# Mutating a minibinder against a DUF4183 domain

The site on this target, a DUF4183 domain-containing protein from Bacillales, posed a mixed chemical problem: β-strand backbone needing hydrogen-bond partners lay beside aromatic and aliphatic side chains, with acidic groups nearby. A 78-residue minibinder had to accommodate all of them. The structures and binding effects described here were predicted by computation, not measured.

Target sequence: MAEKTFVNNSPATLQMTIFIRQGNEPFNQDGTVSFTLNPGESLLVSFGDPQNMFLNGLLLFTIFNGDLYSKIQFVTVASSELDNLLNINNTITITKTNTDYVISGSNV

Starting binder: MEERPTEIELKIKSSSDDEEILKELKELIQLLVKLAEKSSAAHIEDIMIAIRDLIREKFPDVDPTVKVKGDGDEEDEN

In the starting model, the binder's first strand paired with the target strand running from L68 to V77. Its first helix lay across target F19, L59, F61 and I63, and the start of its second helix met target F27. The starting binder was the initial running best, and each variant was made from and compared with the running best.

## I8K and L10S

With I8K and L10S, the variant ranked far lower. Binder I8 and L10, in the first strand, had paired with target F74 and I72 and rested against T76 and I72. No reliable pose emerged, so the new contacts were unknown. Charged and small polar groups probably suited these packing positions poorly.

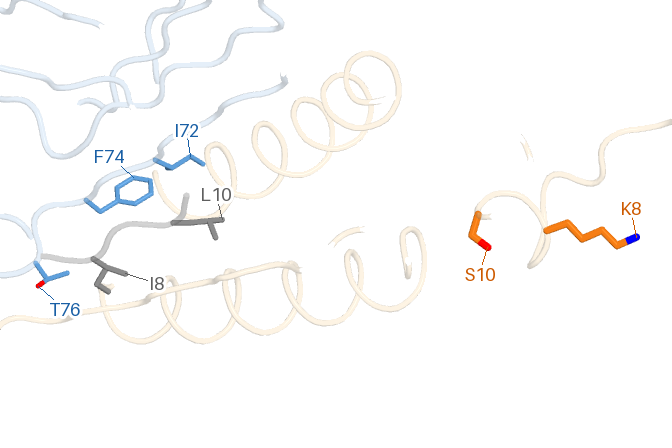
I8K and L10S laid onto the earlier design's pose near target I72, F74 and T76, with old side chains gray, new ones orange and target residues blue. In every panel, a dashed line is a polar contact in that particular model; only those that persist from model to model count as bonds in the text.

## L10W and A36P

L10W with A36P reduced predicted binding. Binder W10 kept its backbone pairing with target I72 but lost the side-chain packing. In the first helix, P36 retained target F19 and added F74. An oversized indole or a helix-straining proline could have been responsible.

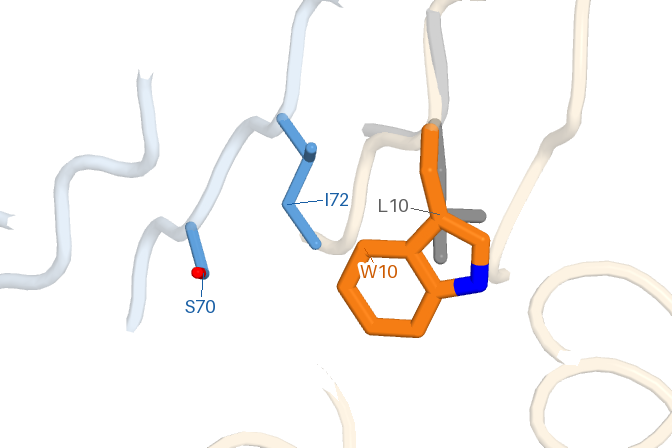
L10W beside target S70 and I72.

## E9D, K13I and E37M

The combination of E9D, K13I and E37M ranked far lower. On the binder strand, the shorter D9 lost contact with target K71 and the hydrogen bond to Q73, while I13 lost lysine's bond to the target T99 backbone. Binder M37, in the first helix, gave up its backbone bond to target G31. Its added contacts with target F19, Q29 and T32 apparently did not compensate.

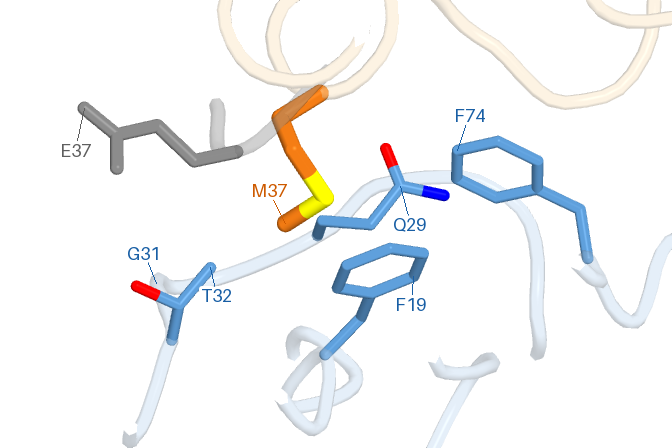
E37M among target F19, Q29, G31, T32 and F74.

## S39L and A41R

After S39L and A41R, predicted binding was unchanged. Binder L39, in the loop after the first helix, still bonded to target Q29. R41 kept its backbone bond and packing with target F27 and also reached T76. Both positions seemed to have room for larger side chains.

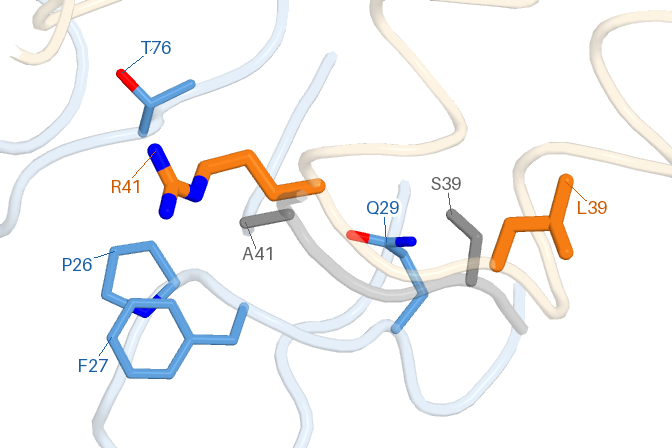
A41R and S39L near target P26, F27, Q29 and T76.

## E9F and I12E

E9F plus I12E was expected to reduce affinity sharply. Binder E9 had hydrogen-bonded to target Q73, and I12 had paired with the target S70 backbone. The variant could not be placed reliably. Losing a polar partner, or putting a charge in place of strand-favoring isoleucine, may have disturbed the pairing.

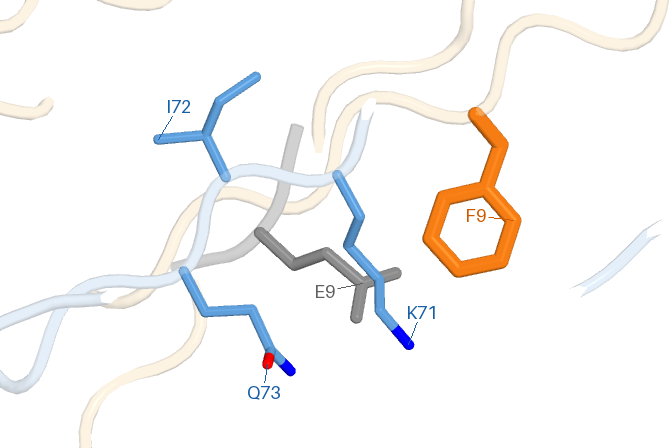
E9F laid onto the earlier design's pose beside target K71, I72 and Q73.

## E7Q and V33D

The E7Q and V33D variant ranked about level with the running best. Binder Q7 stayed against target L82 but lost the bond to its backbone. In the first helix, D33 left target F19 for T17 and L59. A new hydrogen bond to T17 may have offset the cost of that charge.

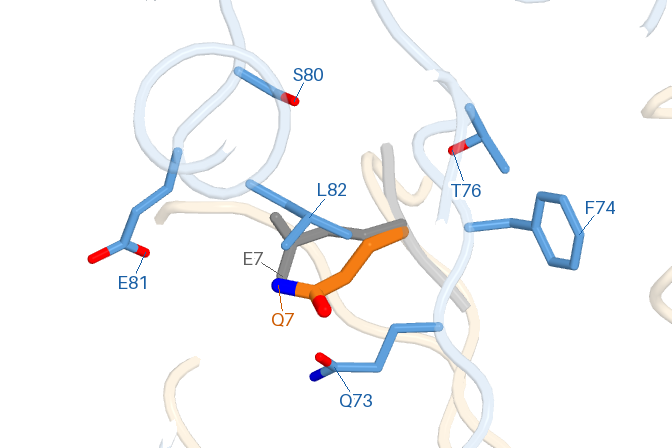
E7Q near target Q73, F74, T76, S80, E81 and L82.

## K11N, V33H and A41Y

For K11N, V33H and A41Y, predicted binding was reduced. Binder N11 traded the salt bridge with target D100 for hydrogen bonds to Y69 and S70. Binder H33 added target T17 and Y41 added T76, but the binder's backbone pairings with target G31 and Q29 disappeared. The lost charge pair was one plausible cause.

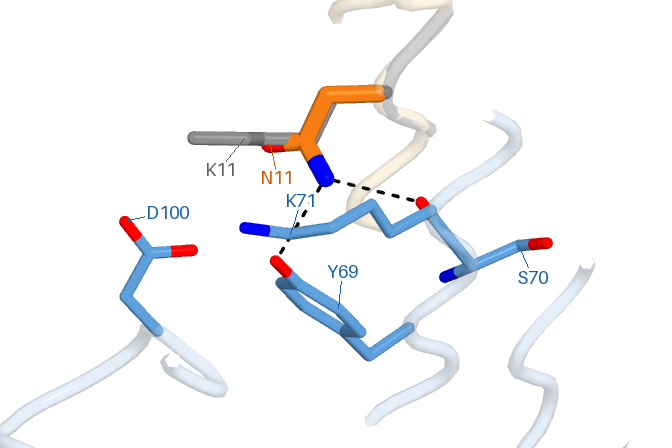
K11N beside target Y69, S70, K71 and D100.

## K11G, I12F and K13L

Together, K11G, I12F and K13L ranked lower. Binder G11 lost both target Y69 and the D100 salt bridge. F12 added packing against target L68 and S70, while L13 lay against target D67 and Y69 without the bond to T99. The variant again suggested a role for the lysines, whose long chains could cover the tyrosine and still reach polar partners.

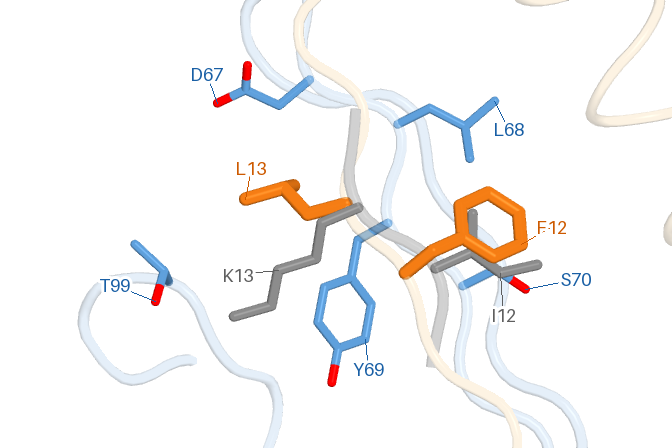
K13L and I12F near target D67, L68, Y69, S70 and T99.

## T6L and E37A

T6L and E37A left predicted binding essentially unchanged. Binder L6 preserved threonine's contacts with target T76 and V77, which ran largely through the backbone. Binder A37 exchanged target G31 for F19. Neither original side chain appeared essential.

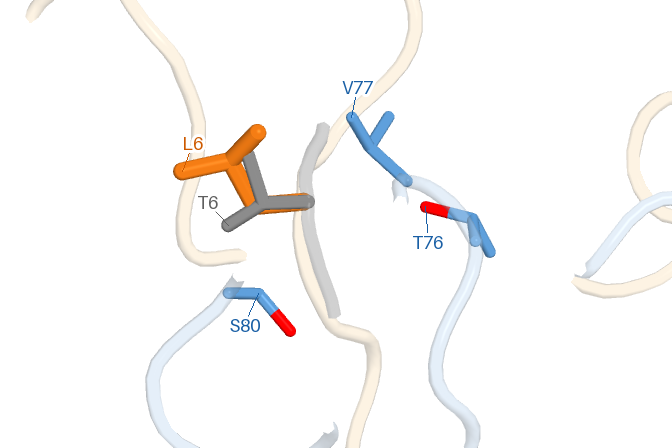
T6L beside target T76, V77 and S80.

## I8V, E37R and I44V

No clear change in rank followed I8V, E37R and I44V. Binder V8 kept its pairing with target F74 but no longer reached T76. In the second helix, V44 retained target F74 and lost Q29. Binder R37 still bonded to target G31, consistent with a backbone interaction indifferent to charge reversal.

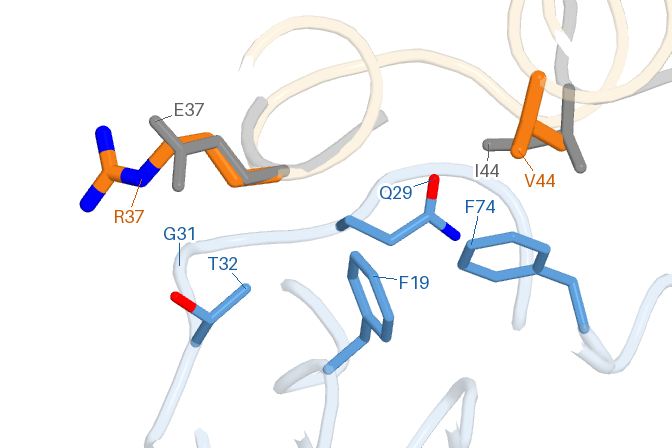
E37R and I44V near target F19, Q29, G31, T32 and F74.

## E9Q and S40G

With E9Q and S40G, predicted binding held steady. Binder Q9 still lay across target K71 and Q73, although the hydrogen bond was gone, suggesting that reach mattered more here than charge. Binder loop position 40 only grazed target F27 and N28, before and after.

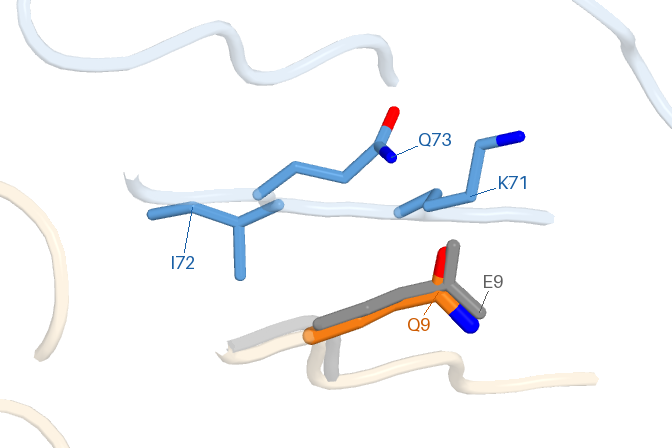
E9Q beside target K71, I72 and Q73.

## S15N, A36N and K38R

S15N, A36N and K38R produced a similar rank. Just beyond the binder strand, N15 lost serine's hydrogen bond to target D67. Binder N36 touched target F74 instead of F19, and R38 preserved the salt bridge with target D30, as expected of another long cation.

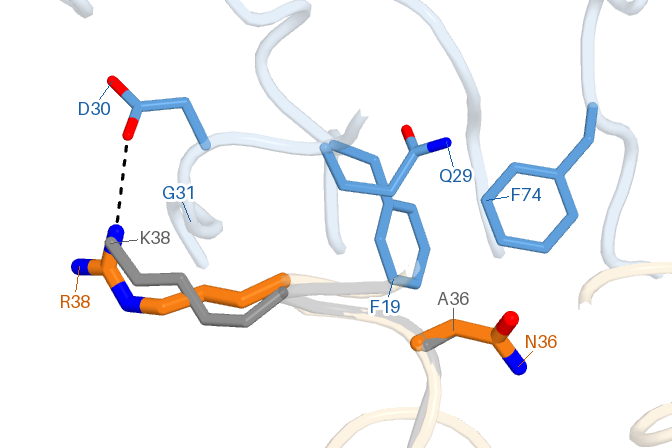
A36N and K38R near target F19, Q29, D30, G31 and F74.

## L22K and A36L

L22K with A36L improved predicted binding, and the variant became the running best. In the first helix, binder K22 kept leucine's packing against target I63 and L68 while adding a hydrogen bond to the G66 backbone. Binder L36 spanned target F19 and F74, where alanine had reached only F19, and its backbone bonded to target Q29. Fuller coverage of the rings and the new lysine bond were both plausible contributors, but neither mutation was tested alone.

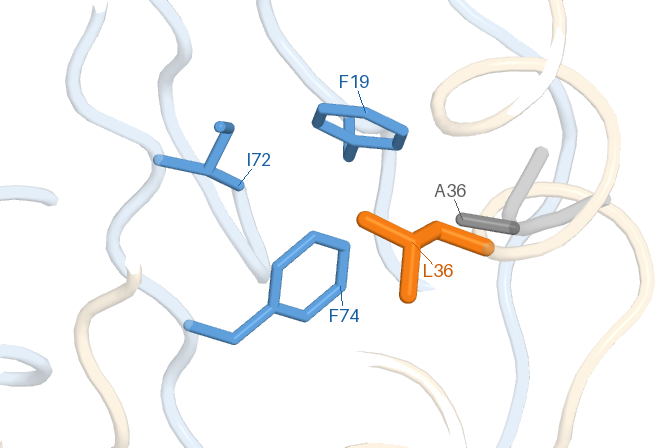
A36L beside target F19, I72 and F74.

## I8V, L10I and S39A

Adding I8V, L10I and S39A was expected to enhance affinity, so these were carried forward in the new running best. Binder V8 again lost target T76, I10 kept both pairing and packing with target I72, and A39 retained the backbone bond to target Q29. Binder L36 now also reached target I72. β-branched residues may have favored the strand conformation, but I8V had earlier appeared in a neutral variant, and the contacts did not identify a single cause.

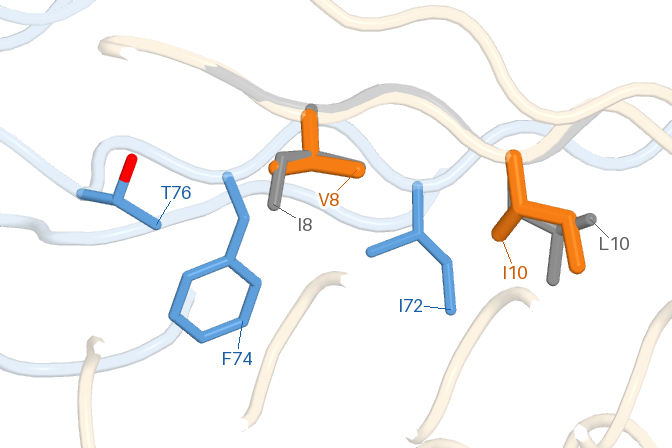
I8V and L10I beside target I72, F74 and T76.

## L36E, E37D and A39P

The variant carrying L36E, E37D and A39P ranked far lower. Binder E36 lost leucine's contacts with target F19, I72 and F74. D37 and P39 lost their bonds to target Q29, and binder A41 no longer paired with target F27. A carboxylate facing the hydrophobic patch and a proline restricting the loop could each have displaced this segment.

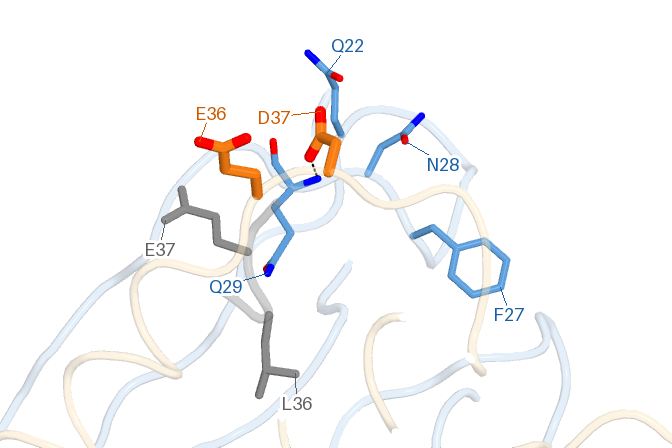
E37D and L36E, with the old binder laid onto the new pose, near target Q22, F27, N28 and Q29.

## S14T and A41S

S14T and A41S made no appreciable difference to predicted binding. Binder T14 maintained the strand pairing with target L68, and S41 kept alanine's contacts with target F27 and T76. These small substitutions left the backbone bonds in place.

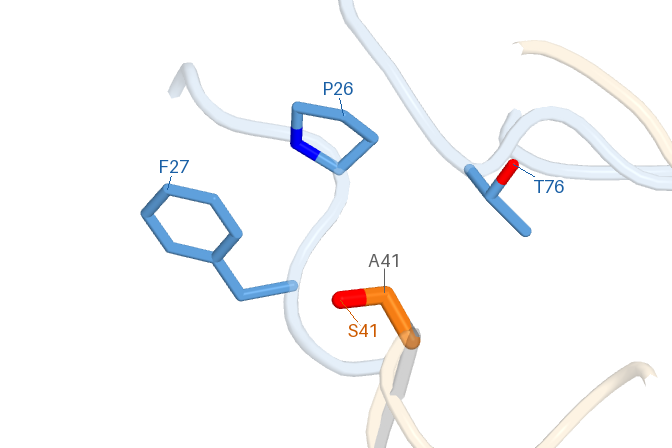
A41S near target P26, F27 and T76.

## S15K and D61E

With S15K and D61E, the rank stayed about the same. Binder K15 replaced a hydrogen bond to target D67 with a salt bridge, perhaps too exposed to add much. Binder loop position 61 had no persistent target contact with either acid.

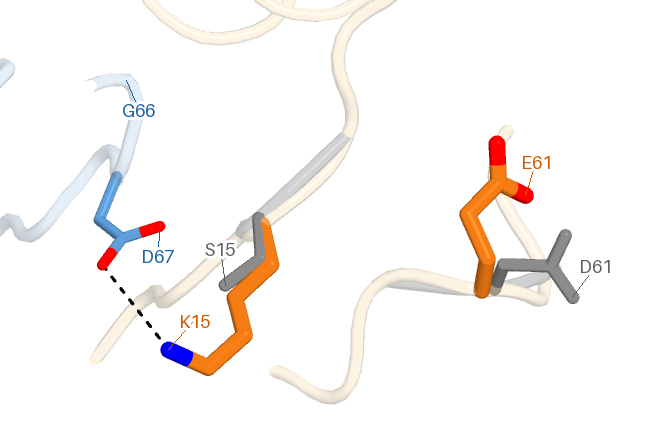
S15K and D61E, with target G66 and D67 drawn.

## The resulting design

The overall best carried I8V, L10I, L22K, A36L and S39A. It ranked far higher than the starting binder, with a confidently predicted interface.

Final binder: MEERPTEVEIKIKSSSDDEEIKKELKELIQLLVKLLEKASAAHIEDIMIAIRDLIREKFPDVDPTVKVKGDGDEEDEN

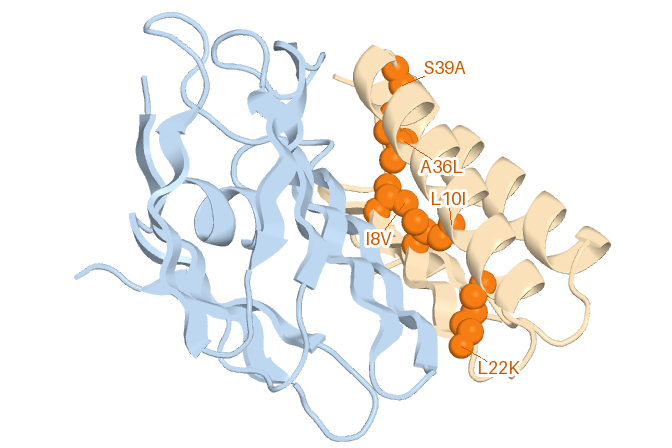
The whole final complex, with the target pale blue, the binder pale orange and side chains that differ from the start as orange spheres.

## What the target wants from a binder

The predictions favored a binder strand paired with target L68 to V77 through positions 6, 8, 10, 12 and 14, with valine or isoleucine at 8 and isoleucine at 10 and 12. Between these, they favored glutamate or glutamine at 9 and lysines at 11 and 13, covering target Y69 and reaching D100 and T99.

In the helices, the favored design placed leucine at 36 against target F19, I72 and F74, and lysine at 22 across target I63 and L68 toward G66. Binder L25, I29, L32, V33, I44 and M48 supplied further hydrophobic packing, and the backbone from 36 to 41 engaged target Q29 and F27. Binder positions 6, 15 and 40 accepted the substitutions tried.

The predictions argued against charges at binder positions 8, 12 and 36, serine or tryptophan at 10, aspartate or phenylalanine at 9, loss of the strand lysines, and proline at 36 or 39. Because every variant combined mutations, these preferences remained inferences about the individual positions.